The nanobody covers a patch on a BolA family transcriptional regulator from Alphaproteobacteria that runs along a helix, through the following loop and onto a strand. What follows are predicted changes in binding and predicted structures; nothing here is measured.

Target: MNRKAKITNILNENLDLYRCYVSDVSESHKGHSGYVKGEETHFEVFIISNDFENKNRLERHKMVNNFLKNEFLGSLHSITYKLMTVSESKKN

Starting nanobody: QVQLQESGGGLVQAGGSLRLSCAASGNVSLILVSGWYRQAPGKEREFVAGINDEETDYADSVKGRFTISRDNAKNTVYLQMNSLKPEDTAVYYCAALTSTRAERYWGQGTQVTVSS

In silico complex, binder last:
């Protein structure tokens, strides 16, 4: 199972997901620190979930990073997060 | 807001042992994952070992020879390196990921040289 699929599964198991987008963006980081060809080292993760209600941005980061902590034990270098409630996702 | 300082590197004969230390300061209660990486001349930095509150993991090249551990009272992570080979010669870097960041903090590195 590739890392994109593992991340997606972990998020599904731990959050009530309204939407979840997991994108492997490793090739756009070629030549940067932590890049390893073929190892899915850099991700963007966009989550819409009401599990983020009453949590500020840092609290949401802590929550999701903790779910994914075993994925950071190796070559997964970074994840860029966008973490919103359903209400926040419907505002312009 | 996390600073990492490695120590314990040096020159050792093949088959020998070294223990590296990584002392953390600053917002250490936020550290979620710690690890060791290494970089030999002309090569990319590579993962060596990692530790979180539940698990450890190792690169295949060091399994059975290296052990990562931590002492939470001292905010220090260790790498015990046994049965050292000339191929282990590298600068070893400590790294830490806090629960609030998307990327790791890095130490300055410590040189390990394994001679035949």
């Amino acid at each position: 199972m590739n890392r994109k699929a593992k991340i997606t599964n972990i998020l599904n198991e731990n959050l009530d997901l309204y939407r979840c987008y997991v994108s492997d963006v490793s090739e756009s980081h070629k030549g940067h620190s932590g890049y390893v060809k073929g190892e899915e080292t850099h991700f963007e993760v966009f989550i819409i979930s009401n599990d983020f209600e009453n949590k500020n941005r840092l609290e949401r980061h802590k929550m999701v990073n903790n779910f994914l902590k075993n994925e950071f034990l190796g070559s997964l270098h970074s994840i860029t997060y966008k973490l919103m409630t359903v209400s926040e996702s419907k505002k312009n | 807001q996390v600073q990492l300082q490695e120590s314990g590197g040096g020159l050792v004969q093949a088959g020998g042992s070294l223990r590296l230390s990584c002392a953390a300061s600053g917002n250490v209660s936020l550290i979620l994952v710690s690890g060791w990486y290494r970089q030999a001349p002309g090569k990319e930095r590579e993962f060596v070992a990692g530790i979180n509150d539940e698990e450890t993991d190792y690169a295949d090249s060091v399994k059975g020879r290296f052990t990562i551990s931590r002492d939470n009272a001292k905010n220090t992570v260790y790498l015990q390196m046994n049965s050292l080979k000339p191929e282990d010669t590298a600068v070893y870097y400590c790294a830490a990921l806090t629960s609030t960041r998307a990327e790791r903090y890095w130490g300055q590195g410590t040189q390990v040289t394994v001679s035949s």

Numbering is sequential along each chain, with no antibody scheme. At the start, the binder's CDR1 and CDR2 gather around target Lys69 and Leu73, while CDR3 reaches from target Leu58 to Ile79. Each step edits the incumbent, meaning the best design so far.

## Step 1: Arg104Trp

Arg104Trp, in CDR3, sends predicted binding sharply down. The arginine hydrogen-bonds to the backbone of target Phe72, Leu76 and His77. Tryptophan is rigid and has just one side-chain donor, so it probably cannot serve that cluster, though this variant has no reliable pose to inspect.

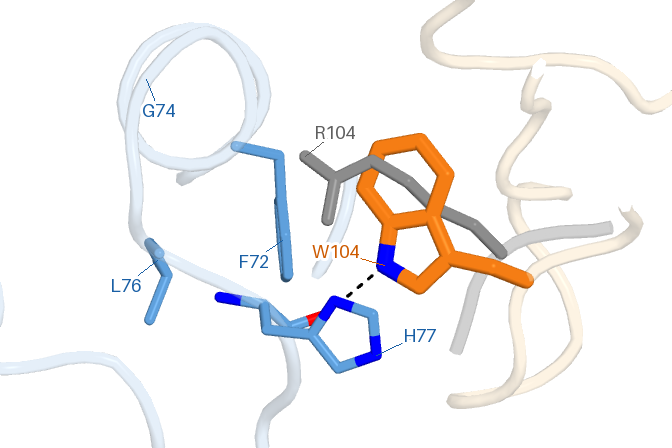
Binder Arg104Trp beside target Phe72, Leu76 and His77, with the old side chain gray, the new one orange and target residues blue. These views use one predicted model apiece and draw its polar contacts as dashes; the text follows the consensus of the predictions, so the two can differ.

## Step 2: Arg104Met

The predicted outcome for Arg104Met is a large loss against the incumbent. Again the placement is uncertain. Methionine is long and flexible but donates no side-chain hydrogen bonds, which suggests reach alone is not enough.

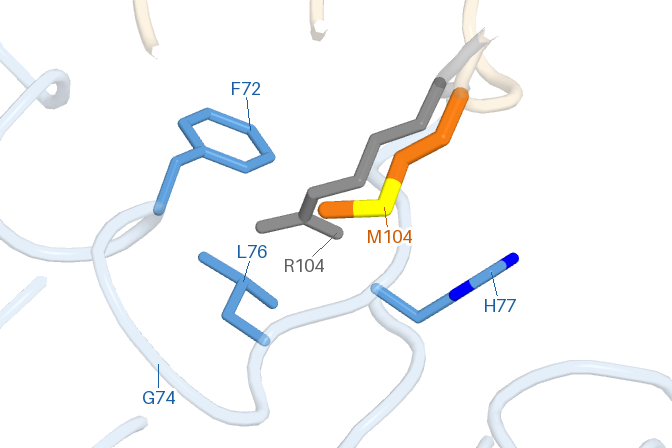
Arg104Met laid onto the earlier pose, near target Phe72, Leu76 and His77.

## Step 3: Arg104Tyr

In the model, Arg104Tyr binds less favorably than the incumbent. The drop is smaller than the previous two, but the pose is still untrustworthy. A single hydroxyl seems a poor substitute for arginine's several donors.

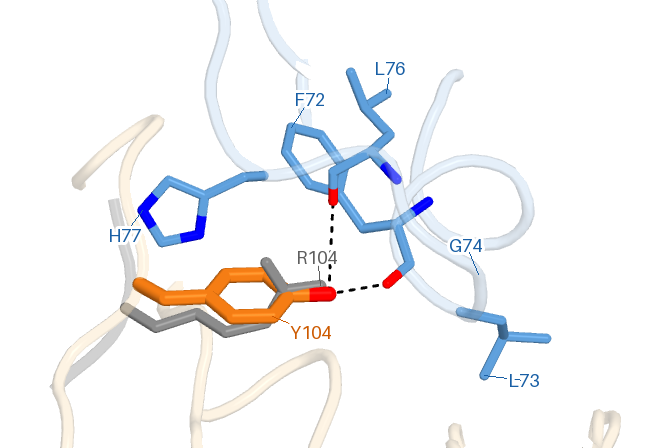
Arg104Tyr with target Phe72, Leu73, Leu76 and His77.

## Step 4: Thr98Ser

Thr98Ser leaves predicted binding about level. Either residue at this CDR3 position only grazes target Asn65, so the missing methyl group apparently matters little. Thr98 stays.

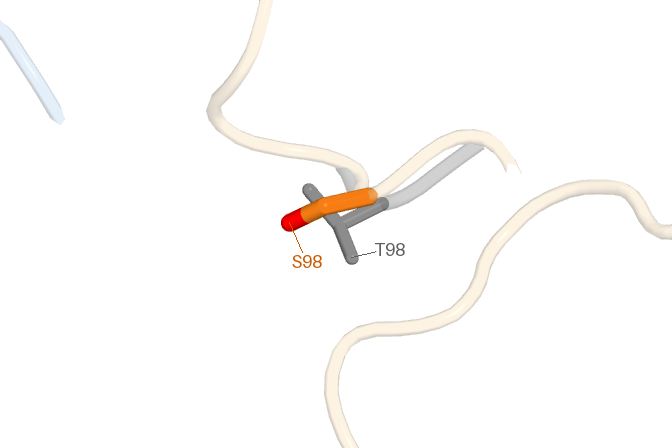
Thr98Ser, with no target residue close enough to draw.

## Step 5: Ser99Arg

For Ser99Arg, the computed result is a loss. This CDR3 residue hydrogen-bonds to target Asn65 through its backbone both before and after, so the contacts don't explain the drop. A long cation near target Lys62 may be unwelcome.

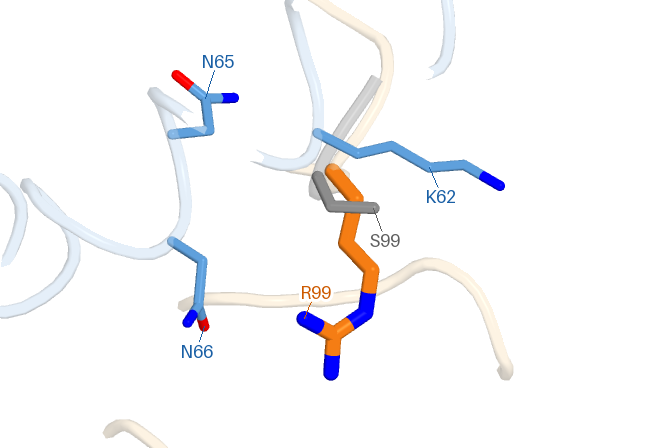
Ser99Arg beside target Lys62, Asn65 and Asn66.

## Step 6: Asn52Gln and Ser99Tyr

With Asn52Gln and Ser99Tyr, the modelled variant binds far less favorably, and its pose is unresolved. In the incumbent, Asn52 of CDR2 rests against target Lys69 and Leu73 and hydrogen-bonds to Asn70, while binder Ser99 bonds to target Asn65. Both edits add bulk at contact sites, and either could be responsible.

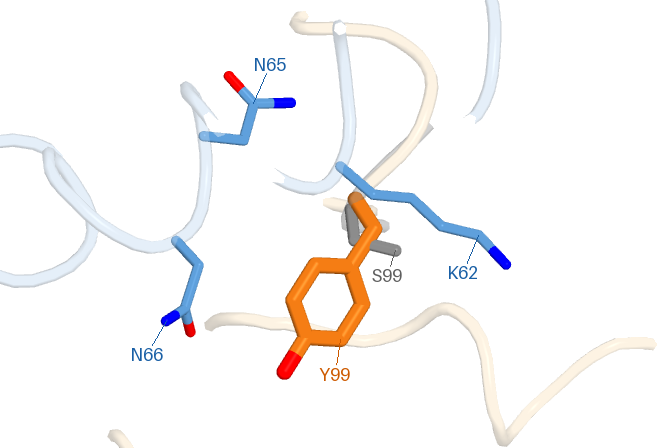
Ser99Tyr laid onto the earlier pose, near target Lys62, Asn65 and Asn66.

## Step 7: Asp57Lys

Asp57Lys, in CDR2, moves predicted binding up and becomes the incumbent. Both residues lie against target Leu73, and binder Glu55 now also packs against target Asn70 and Leu73. Lysine's hydrocarbon stem is plausibly a better neighbor for leucine than a short carboxylate.

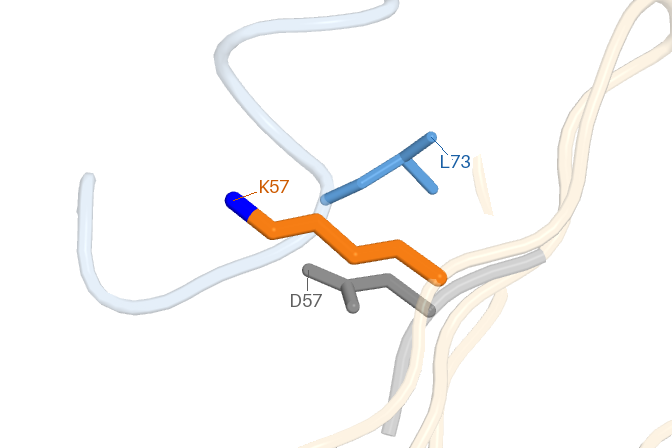
Asp57Lys next to target Leu73.

## Step 8: Leu97Ile

The predicted outcome for Leu97Ile is a gain, and the edit is carried forward. Either isomer at this CDR3 position contacts target Phe72. Nearby, binder Ala102 gains packing against target Phe72, Ile79 and Tyr81, while binder Arg101 loses its backbone bond to target Asn65. Branching closer to the main chain may settle the loop against that hydrophobic patch.

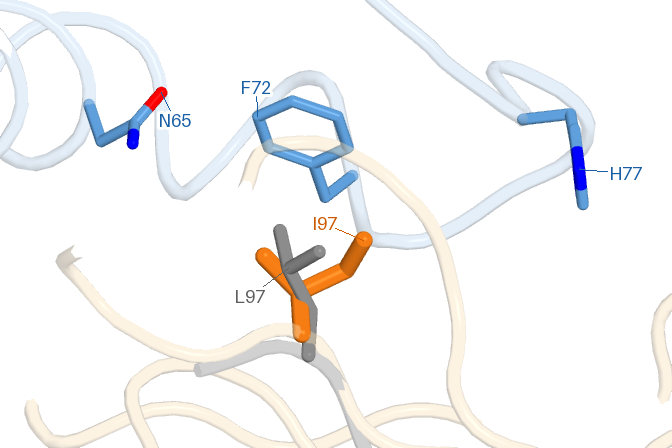
Leu97Ile with target Asn65, Phe72 and His77.

## Step 9: Ala102Asn

In the model, Ala102Asn binds far less favorably than the incumbent. Asparagine keeps alanine's packing and backbone pairing with target Ile79 and adds another hydrogen bond there, but gives up target Phe72 and Tyr81. Binder Thr98 and Arg101 gain backbone bonds to target Asn65, and binder Glu103 leaves target Ser78. The extra bonds apparently cannot pay for putting a larger, polar group in a snug hydrophobic site.

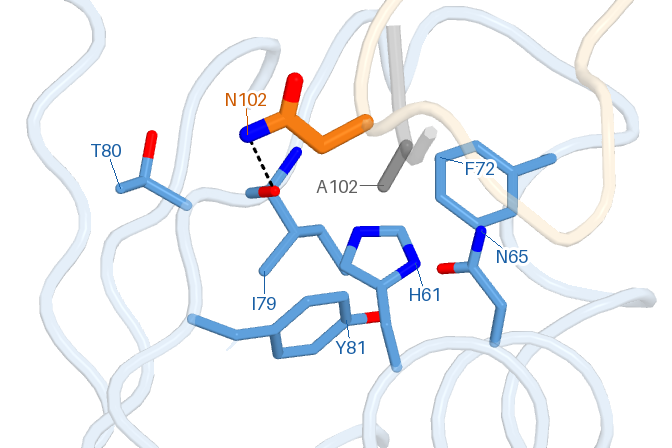
Ala102Asn among target Phe72, Ile79 and Tyr81.

## Step 10: Asn52Ser and Thr100Gln

Asn52Ser with Thr100Gln leaves predicted binding roughly unchanged, so neither is kept. Serine retains the hydrogen bond to target Asn70 but stops packing against Lys69. In CDR3, glutamine trades threonine's packing on target Leu58 and Lys62 for glancing contacts. Binder Glu54 gains a bond to target Asn70, and binder Arg104 gains contact with target Phe72, which may compensate.

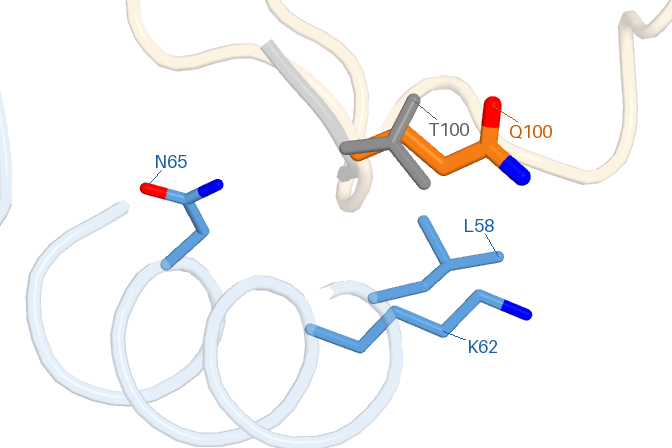
Thr100Gln near target Leu58, Lys62 and Asn65.

## Step 11: Ile51Phe and Lys57Arg

For Ile51Phe with Lys57Arg, the computed result is a gain, making this the incumbent. Binder position 51, in CDR2, only brushes target Leu73 either way. Arg57 keeps lysine's packing on that leucine and adds a hydrogen bond to its backbone.

Binder Asn52 and Arg104 gain bonds to the backbone of target Lys69 and His77, respectively, and framework Tyr37 packs against target Gly74. Binder Glu55 loses target Asn70, and binder Glu103 loses target Ser78. The gain may reflect this wider reseating, and neither edit can be credited alone.

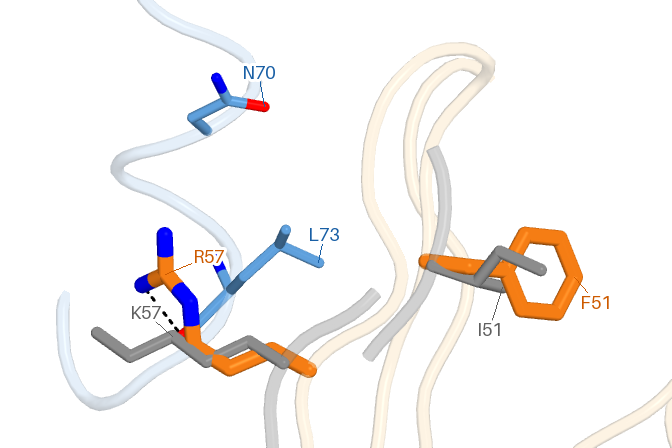
Lys57Arg and Ile51Phe with target Asn70 and Leu73.

## Step 12: Thr100Gln

Thr100Gln by itself is predicted to bind about as well as the incumbent. Glutamine keeps the contact with target Leu58 and drops the one with Lys62, so this edge of the interface seems tolerant. Thr100 remains.

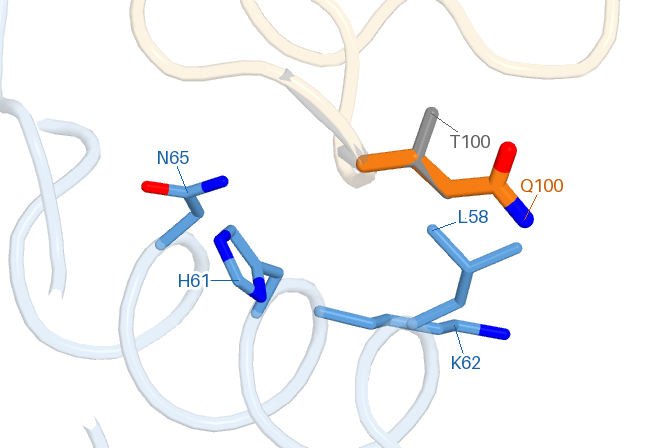
Thr100Gln beside target Leu58, His61, Lys62 and Asn65.

## Step 13: Ser99Val and Arg104Ser

Ser99Val with Arg104Ser sends predicted binding steeply down, and no dependable pose emerges. The incumbent's Ser99 makes backbone bonds to target Lys62 and Asn65, and its Arg104 bonds to target Phe72, Leu76 and His77. Serine is probably too short to replace that arginine, but the valine could contribute too.

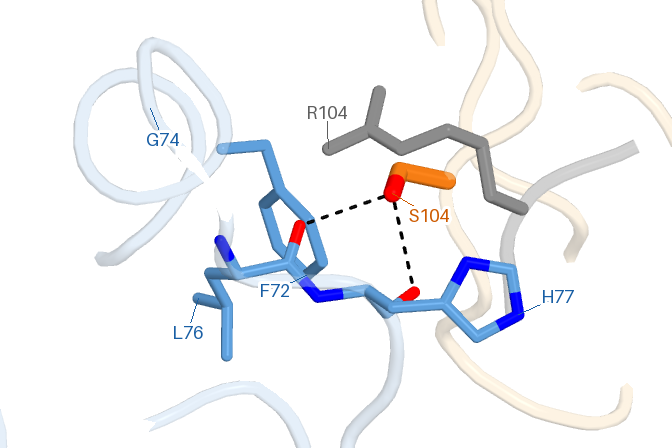
Arg104Ser near target Phe72, Leu76 and His77.

## Step 14: Glu54Asp and Glu55His

The predicted outcome for Glu54Asp with Glu55His, both in CDR2, is a wash, and the incumbent stands. The shorter aspartate loses glutamate's salt bridge and packing with target Lys69, and binder Val33 also loses that lysine. Histidine contacts target Asn70 instead of Leu73. The salt bridge may be dispensable because binder Asp53 also pairs with the lysine, or the edits may offset each other.

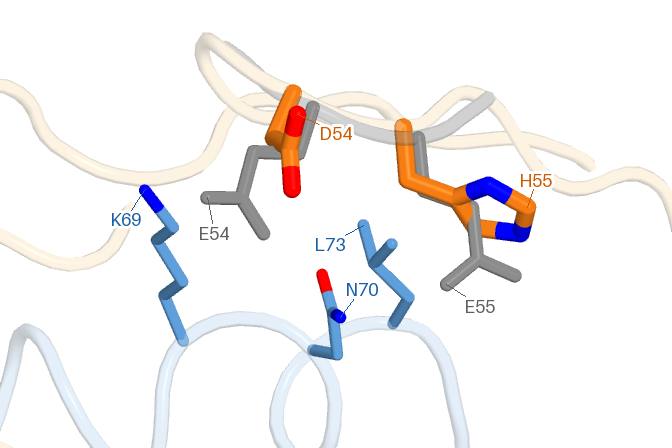
Glu54Asp and Glu55His with target Lys69, Asn70 and Leu73.

## Step 15: Arg57Lys and Ile97Met

In the model, Arg57Lys with Ile97Met binds about as favorably as the incumbent, so neither is adopted. Lysine keeps both the packing and the backbone bond at target Leu73, so that bond does not require arginine. Methionine holds target Phe72 and also reaches Asn65.

Binder Glu55 regains target Asn70 and binder Ser99 packs against target Lys62. In exchange, binder Val33 loses target Leu73 and binder Tyr37 loses packing on target Gly74 and His77. These shifts seem to balance.

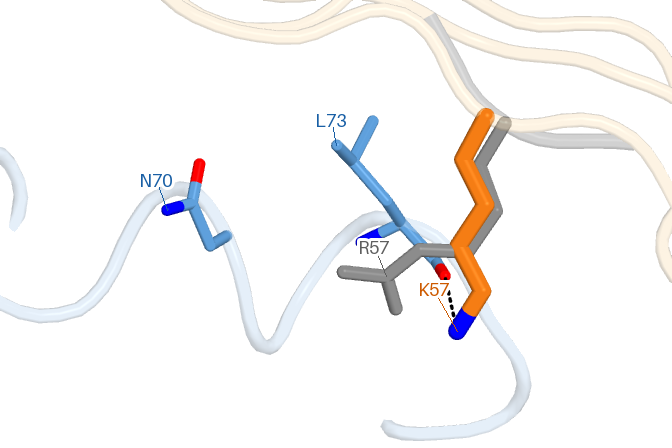
Arg57Lys near target Asn70 and Leu73.

## Step 16: Val33Ile

Val33Ile, in CDR1, moves predicted binding down. Valine fits against target Lys69, Phe72 and Leu73, whereas isoleucine keeps only the first two. The site likely has little room for an extra carbon.

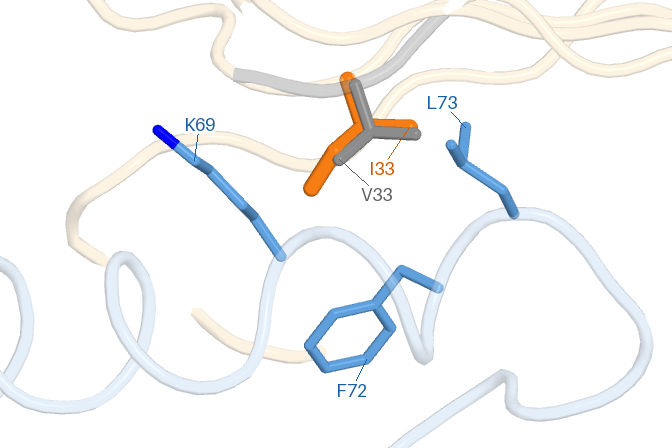
Val33Ile among target Lys69, Phe72 and Leu73.

## Step 17: Glu55Ser and Arg104Gln

For Glu55Ser with Arg104Gln, the computed result is a loss. Serine swaps packing on target Leu73 for a hydrogen bond to Asn70. Glutamine keeps the packing and backbone pairing with target His77, but loses arginine's other bond to it and those to the backbone of Phe72 and Leu76. Binder Tyr37 gains a bond to the target's Phe72 backbone while losing packing on Gly74 and His77. Earlier steps make the missing arginine the likelier cause, though it is not isolated here.

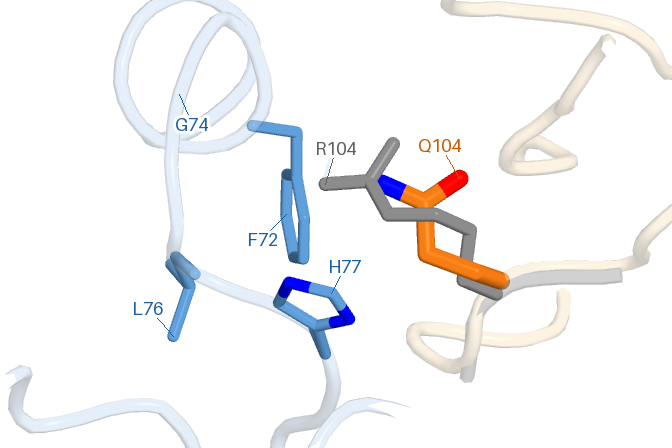
Arg104Gln with target Phe72, Leu76 and His77.

## What this target wants

The best design is the one from step 11, carrying Ile51Phe, Asp57Arg and Leu97Ile. Its modelled interface is confident, and its predicted binding is far better than the starting nanobody's.

Final nanobody: QVQLQESGGGLVQAGGSLRLSCAASGNVSLILVSGWYRQAPGKEREFVAGFNDEETRYADSVKGRFTISRDNAKNTVYLQMNSLKPEDTAVYYCAAITSTRAERYWGQGTQVTVSS

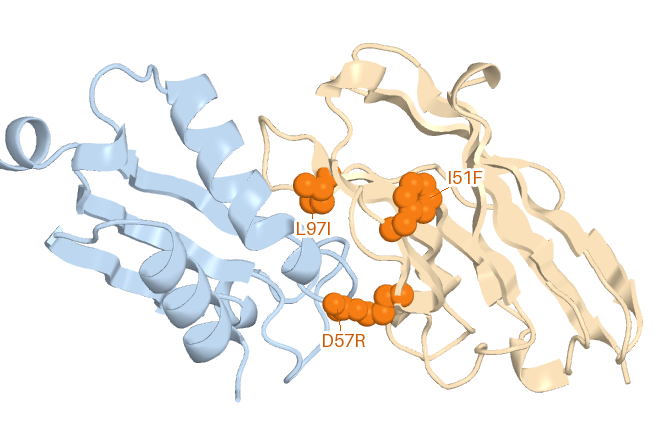
The final complex, with the target pale blue, the binder pale orange and side chains that differ from the start as orange spheres.

The predictions favor keeping arginine at binder position 104, where it bonds to the backbone of the target's Phe72, Leu76 and His77. Around target Phe72 they favor closely fitted hydrophobic binder residues: valine at 33, isoleucine at 97 and alanine at 102. Against target Leu73, a long basic residue at binder position 57 is preferred to aspartate. Binder Asn52 and Asp53 engage target Asn70 and Lys69, and framework Tyr37 and Phe47 cover target Gly74, though none of these four is tested alone.

Binder positions 98 and 100 tolerate the polar swaps tried, and 54 and 55 tolerate one paired change. The predictions argue against replacing Arg104, enlarging Val33, putting a larger polar residue at 102, or swapping Ser99 for arginine.